The target is the tRNA(FMet)-specific endonuclease VapC from Mucilaginibacter.

Target sequence: MTLVDSNIIIYSYSTQYEYLRSLILNDMIFISEISEVEVLGYHQITSDEESYFRKIFDLVTIIIPSREVFEAAIEIRRKHRLTLGDSIIAATAVMHGLSLYTRNLKDFEKIADLNCINPIK

Starting minibinder sequence: SKVAELAERARALKKLYLPDPDEPYPLPSDLKRVPTPEEWAEIEALKEEIIRLVVESLPEPPDEKLIALHRSFMAFVLAAKRKQAEEEAAQ

Backbone model:
Amino acid sequence: MTLVDSNIIIYSYSTQYEYLRSLILNDMIFISEISEVEVLGYHQITSDEESYFRKIFDLVTIIIPSREVFEAAIEIRRKHRLTLGDSIIAATAVMHGLSLYTRNLKDFEKIADLNCINPIK
Amino acid sequence: SKVAELAERARALKKLYLPDPDEPYPLPSDLKRVPTPEEWAEIEALKEEIIRLVVESLPEPPDEKLIALHRSFMAFVLAAKRKQAEEEAAQ
């Protein structure tokens, strides 16, 4: 079971990374609710991009971060100097026992109990 | 329609494992048994057909029946995989 970070979702819009679409839509894939803010909140988002991303968020199982996830995110952020979004993503994956799809392996690789996979070929 | 055809196949297949094949979010405990390897091949083939249809529908406006089919079948496949993993860990 795998959590997908916001950048992997963004890449999947591009024809260069079209193979990510079937990967994201599979049975053991999850997305954090905060990814909606990160992806759809982009100030230069086009209407075509917004339509695509909203459909992805309608199709994939979304995890709403619990109180316990935010507590874990506080500790992760202090220890590893992650951004707010990255700390919540990491905490969600750890607390739910999920692997993490990310291109940014270096930021996450030192976090205990987190298995990171770069799905970009 | 292709969506109606796939939905009918999904329901028939789920009926082999679930007391209520219309349950959209079954738990592992709801399955009567784990699929055999041959049955897994059929489940995976239908899953891939559904995913392919969903990918082909992008970026078109949402088809509510296709979205519901995708969500419910992925939930069923996940529940079946979890049940199998639980039975293997208990051995």

All structures and binding effects here are model predictions, and experiments might show otherwise.

## Mutant 1: E48D

With E48D, the binder's predicted association with the target seems to hold. Neither acidic side chain makes steady contact with the target from this position in helix 2, so shortening it probably matters little. The starting design is retained.

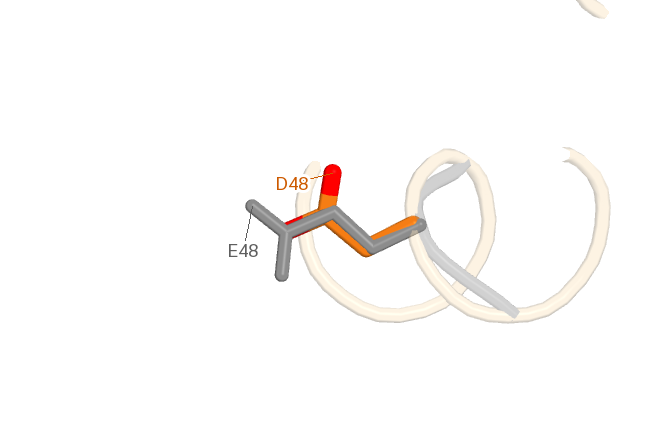
Close-up of E48D, with the old side chain gray and the new one orange; target residues, blue in these views, are too distant to appear. Dashes in these pictures mark polar contacts in a single prediction; the description keeps to bonds found in a majority of the models.

## Mutant 2: L58A

Introducing L58A decreases the predicted affinity. From helix 2, leucine rests against the target's R21, Y52 and K55, whereas alanine only grazes K55. The binder's V55 also loses target S22, and its E60 loses a backbone hydrogen bond to K55. A methyl group seems too small to fill this site, and leucine stays.

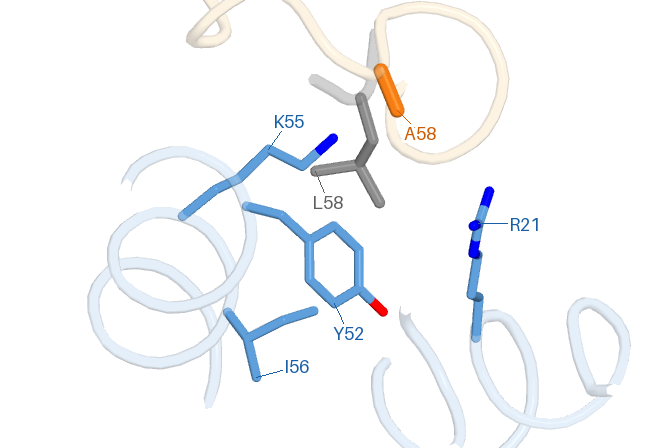
L58A beside the target's R21, Y52, K55 and I56.

## Mutant 3: R82W

Predicted binding after R82W is on par with that of the starting design. Arginine and tryptophan both lie against the target's M1 from helix 3, which suggests that this contact does not depend on charge. The edit is not kept.

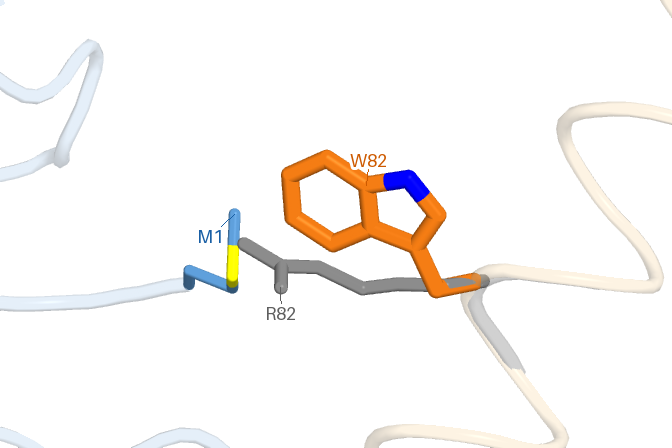
R82W beside the target's M1.

## Mutant 4: V54A

Under V54A, the modelled interface becomes much stronger. In helix 2, valine touches the target's L25 and L59, while alanine keeps only L59. The binder's L58 exchanges side-chain contact with target K55 for I56, and its I67 gains target D58. The smaller residue may let the helices settle more snugly against the target. This mutant becomes the best design so far.

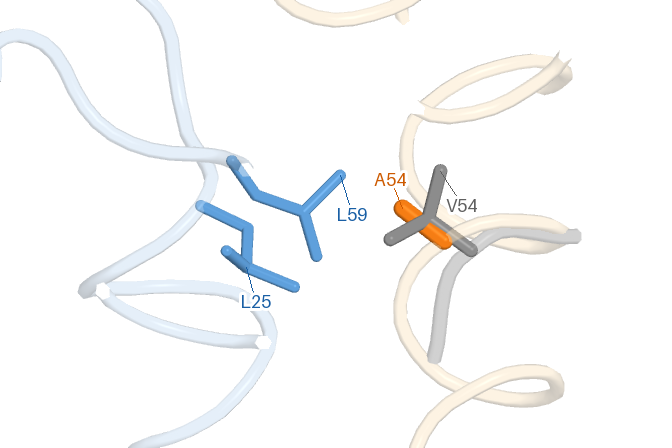
V54A beside the target's L25 and L59.

## Mutant 5: K47N

Computationally, the K47N mutant binds far less favorably than the best design so far. The helix 2 lysine forms a hydrogen bond to the target's N26 and a salt bridge with D27. Asparagine is shorter and uncharged, so losing that pairing is a plausible cause, although the mutant cannot be placed reliably enough to read its contacts. Lysine stays.

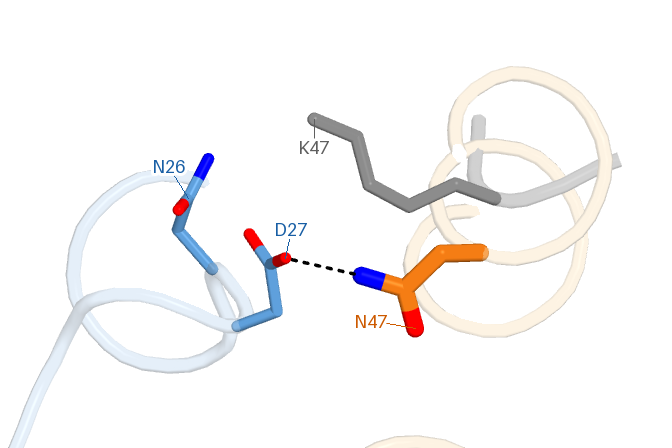
K47N beside the target's N26 and D27.

## Mutant 6: L58I

With L58I, the predicted association seems to deteriorate. Isoleucine preserves leucine's contacts with the target's R21 and Y52 and the backbone hydrogen bond to K55, but loses I56. Since the two residues are isomers, shape probably matters here as well as size. The edit is dropped.

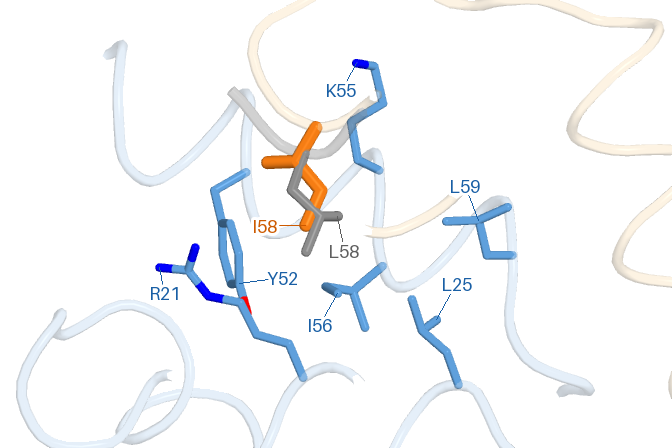
L58I among the target's R21, Y52, K55 and I56.

## Mutant 7: L58V

Introducing L58V sharply decreases the predicted affinity. Valine retains only target Y52, losing R21, I56 and the backbone hydrogen bond to K55, and the binder's R71 slips off target L59. Like alanine and isoleucine, it appears unable to reproduce leucine's reach, and branching next to the backbone may also suit the helix poorly. Leucine again stays.

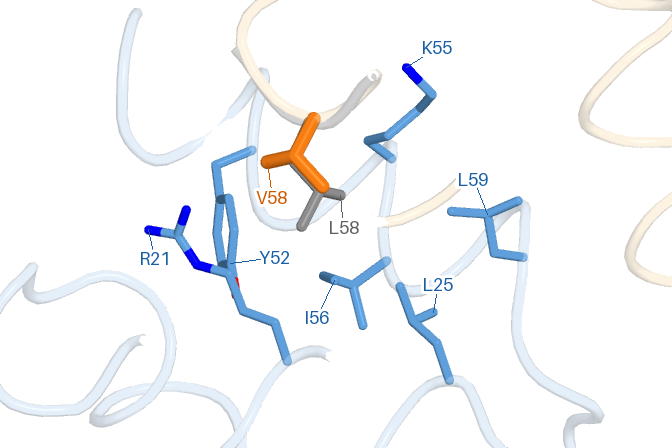
L58V among the target's R21, Y52, K55 and I56.

## Mutant 8: P59F

Predicted binding after P59F is better than that of the best design so far. At the end of helix 2, proline only brushes the target's K55, whereas phenylalanine reaches Y13, R21 and Y52. Its ring probably suits the two tyrosines and the long arginine side chain. The binder's L58 also regains side-chain contact with K55, though its L78 loses target F30. P59F is carried forward with V54A.

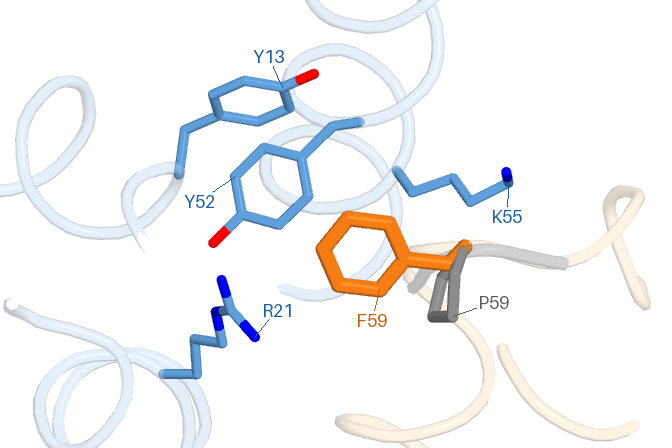
P59F beside the target's Y13, R21, Y52 and K55.

## Mutant 9: A41E

Under A41E, the modelled interface becomes neither stronger nor weaker. Neither residue steadily touches the target from this part of helix 2, so the added charge has no evident partner. The edit is not kept.

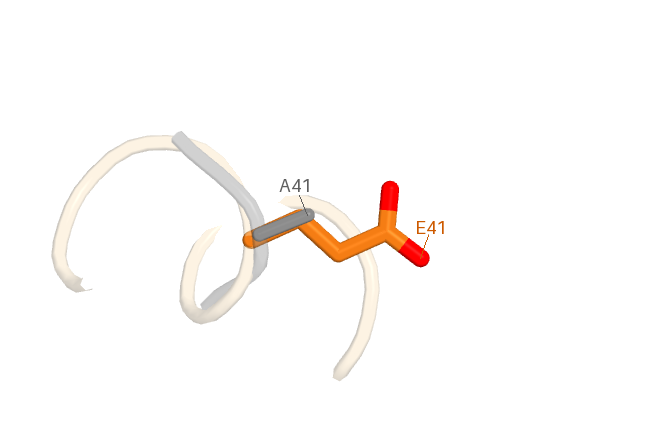
A41E, with no target residue near enough to be drawn.

## Mutant 10: L78R

Computationally, the L78R mutant binds comparably to the best design so far. In helix 3, leucine contacts the target's M1 and M28. Arginine gives up M1, keeps M28, reaches D27 and F30, and forms hydrogen bonds to T61 and the D27 backbone. Meanwhile, the binder's M74 loses target N26. Gains and losses may cancel, and leucine is retained.

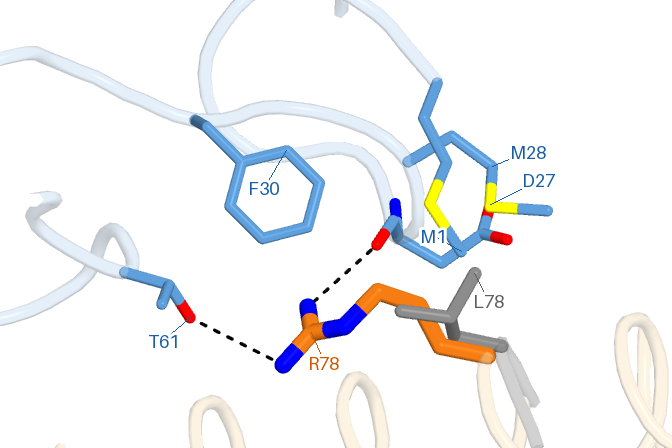
L78R among the target's M1, D27, M28, F30 and T61.

## Mutant 11: K81R

With K81R, the predicted association seems to hold. Both residues extend from helix 3 over the target's D27 and M28 and form a salt bridge with D27. Either long, positive side chain appears sufficient, and lysine stays.

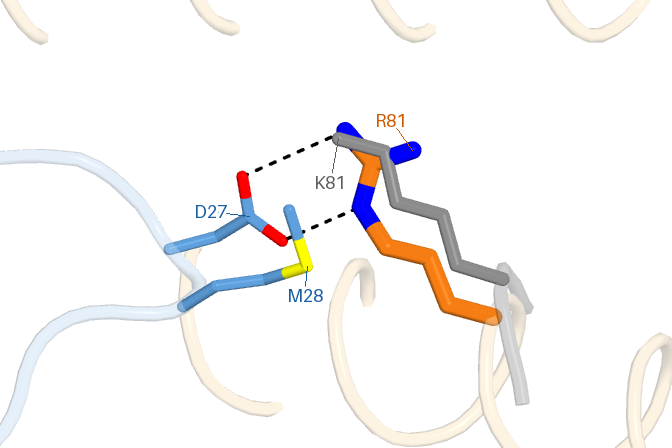
K81R beside the target's D27 and M28.

## Mutant 12: M74Y

Introducing M74Y greatly decreases the predicted affinity. From helix 3, methionine lies against the target's N26 and D27. Tyrosine keeps both and adds M28 and a hydrogen bond to the D27 backbone, but the binder's H70 and R71 lose side-chain contact with target L25 and L59, respectively. The rigid ring may push the helix away where flexible methionine fits. The edit is dropped.

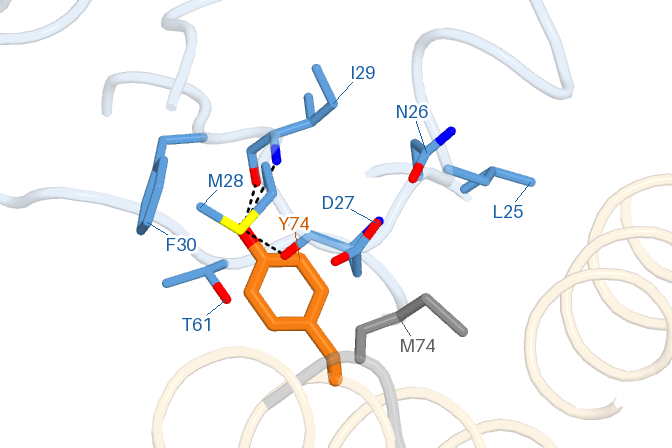
M74Y beside the target's L25, N26, D27 and M28.

## Mutant 13: P62N

Predicted binding after P62N matches that of the best design so far. In the loop after helix 2, proline leans on the target's K55, which asparagine hardly reaches. The binder's L58 also loses its backbone hydrogen bond to K55, suggesting that these contacts contribute little. The edit is not kept.

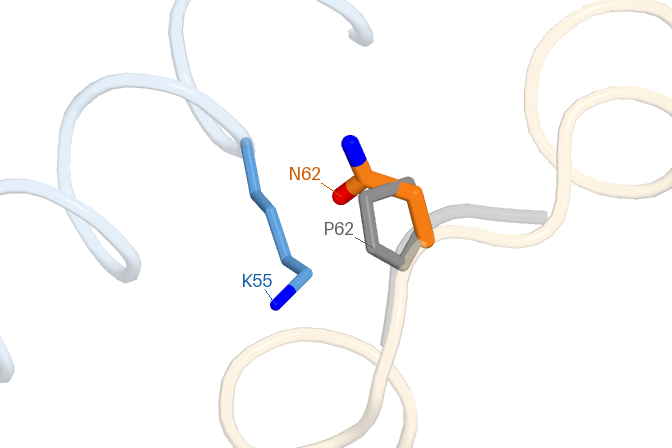
P62N beside the target's K55.

## Mutant 14: H70F

Under H70F, the modelled interface keeps about the same strength. The helix 3 histidine nestles against the target's L25 and L59 and forms hydrogen bonds to their backbones. Phenylalanine touches both without those bonds, while the binder's I51 loses L25 and its A54 loses L59. A nonpolar ring between the leucines may offset these losses. Histidine is retained.

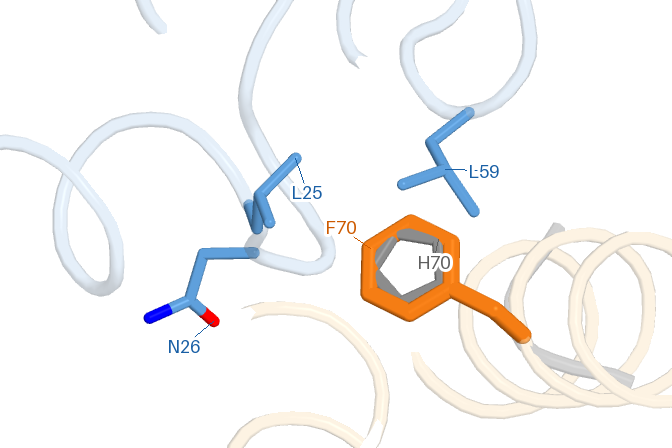
H70F beside the target's L25, N26 and L59.

## Mutant 15: H70R

Computationally, the H70R mutant binds much less favorably than the best design so far. Arginine keeps histidine's contacts and adds a hydrogen bond to the target's N26 backbone. However, the binder's R71 and M74 lose target L59 and N26, respectively, and its L58 loses the backbone hydrogen bond to K55. Given the tolerance for phenylalanine, a compact, uncharged ring seems to matter more here than hydrogen bonding. The edit is dropped.

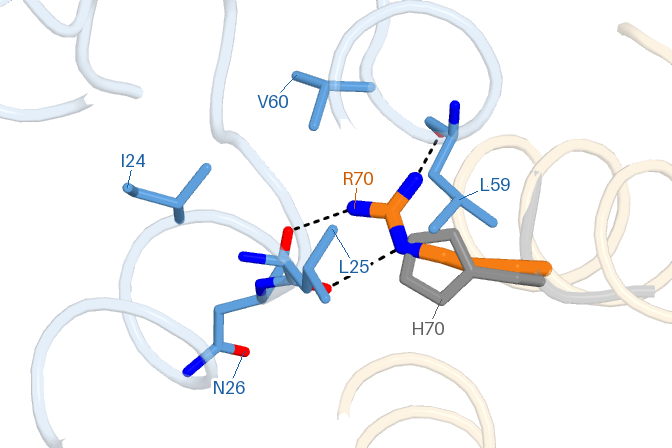
H70R among the target's I24, L25, N26, L59 and V60.

## Mutant 16: E60W

With E60W, the predicted association seems unchanged. This loop position forms a hydrogen bond to the target's K55 through its backbone, which tryptophan supplies just as glutamate does. The edit is not kept.

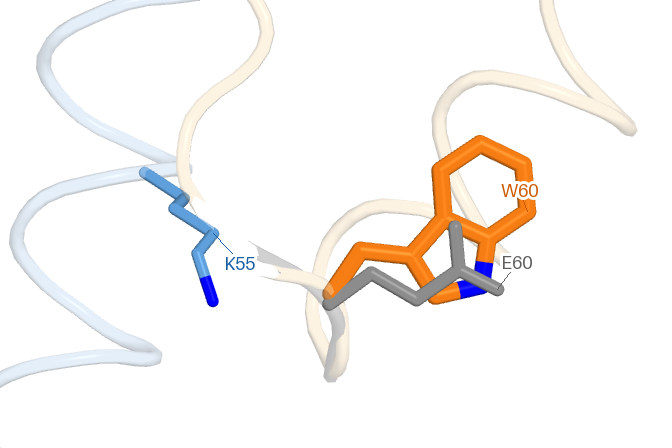
E60W beside the target's K55.

## Mutant 17: V55W

Introducing V55W decreases the predicted affinity. In helix 2, valine sits against the target's R21 and S22. Tryptophan keeps both and reaches E18, while the binder's S57 gains a backbone hydrogen bond to target K55. These contacts do not explain the decline, though the bulky ring may fit poorly. Valine stays.

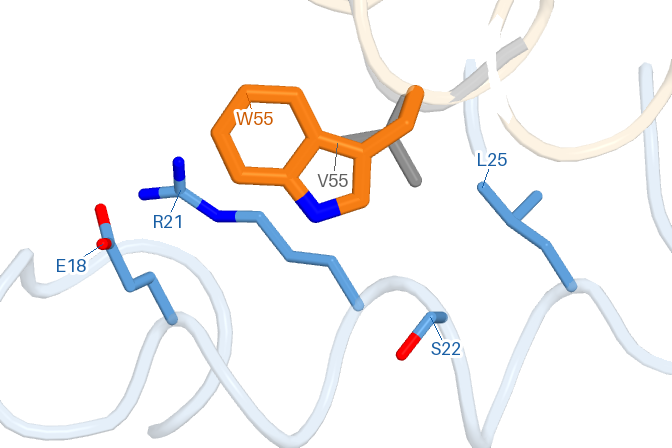
V55W beside the target's E18, R21, S22 and L25.

## What the predictions favor

The best design overall carries V54A and P59F. It is predicted to bind far better than the starting design, with a confidently modelled interface.

Final sequence: SKVAELAERARALKKLYLPDPDEPYPLPSDLKRVPTPEEWAEIEALKEEIIRLAVESLFEPPDEKLIALHRSFMAFVLAAKRKQAEEEAAQ

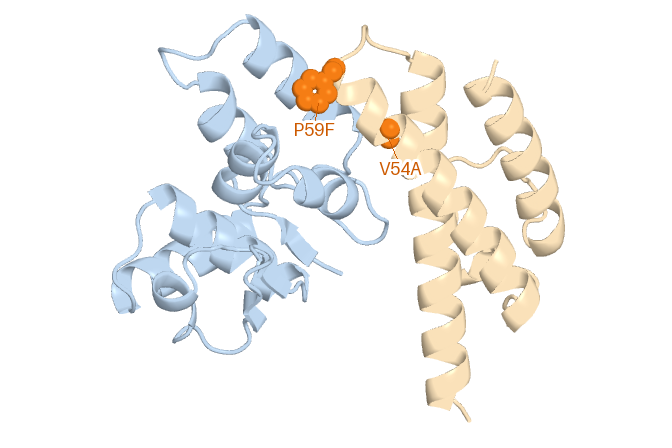
The final complex, with the target pale blue, the binder pale orange and the side chains changed by V54A and P59F as orange spheres.

Along the binder's helix 2, the predictions favor a small residue at 54 facing target L59, leucine at 58 against R21, Y52, K55 and I56, and phenylalanine at 59 against Y13, R21 and Y52. Target D27 is best served by keeping lysine at binder position 47 and either lysine or arginine at 81. In helix 3, they favor histidine or phenylalanine at 70 between target L25 and L59, and flexible methionine at 74 beside N26 and D27. The binder's I51, I67, R71 and V77 also line the interface but are untested, while positions 41, 48, 60, 62, 78 and 82 tolerate the edits tried.

The changes to avoid are asparagine at 47, smaller or β-branched replacements at 58, and bulkier residues such as tryptophan at 55, arginine at 70 and tyrosine at 74. Those last three all add contacts yet lower the predicted affinity, so this target appears to reward side chains that fit the available space without disturbing their neighbors.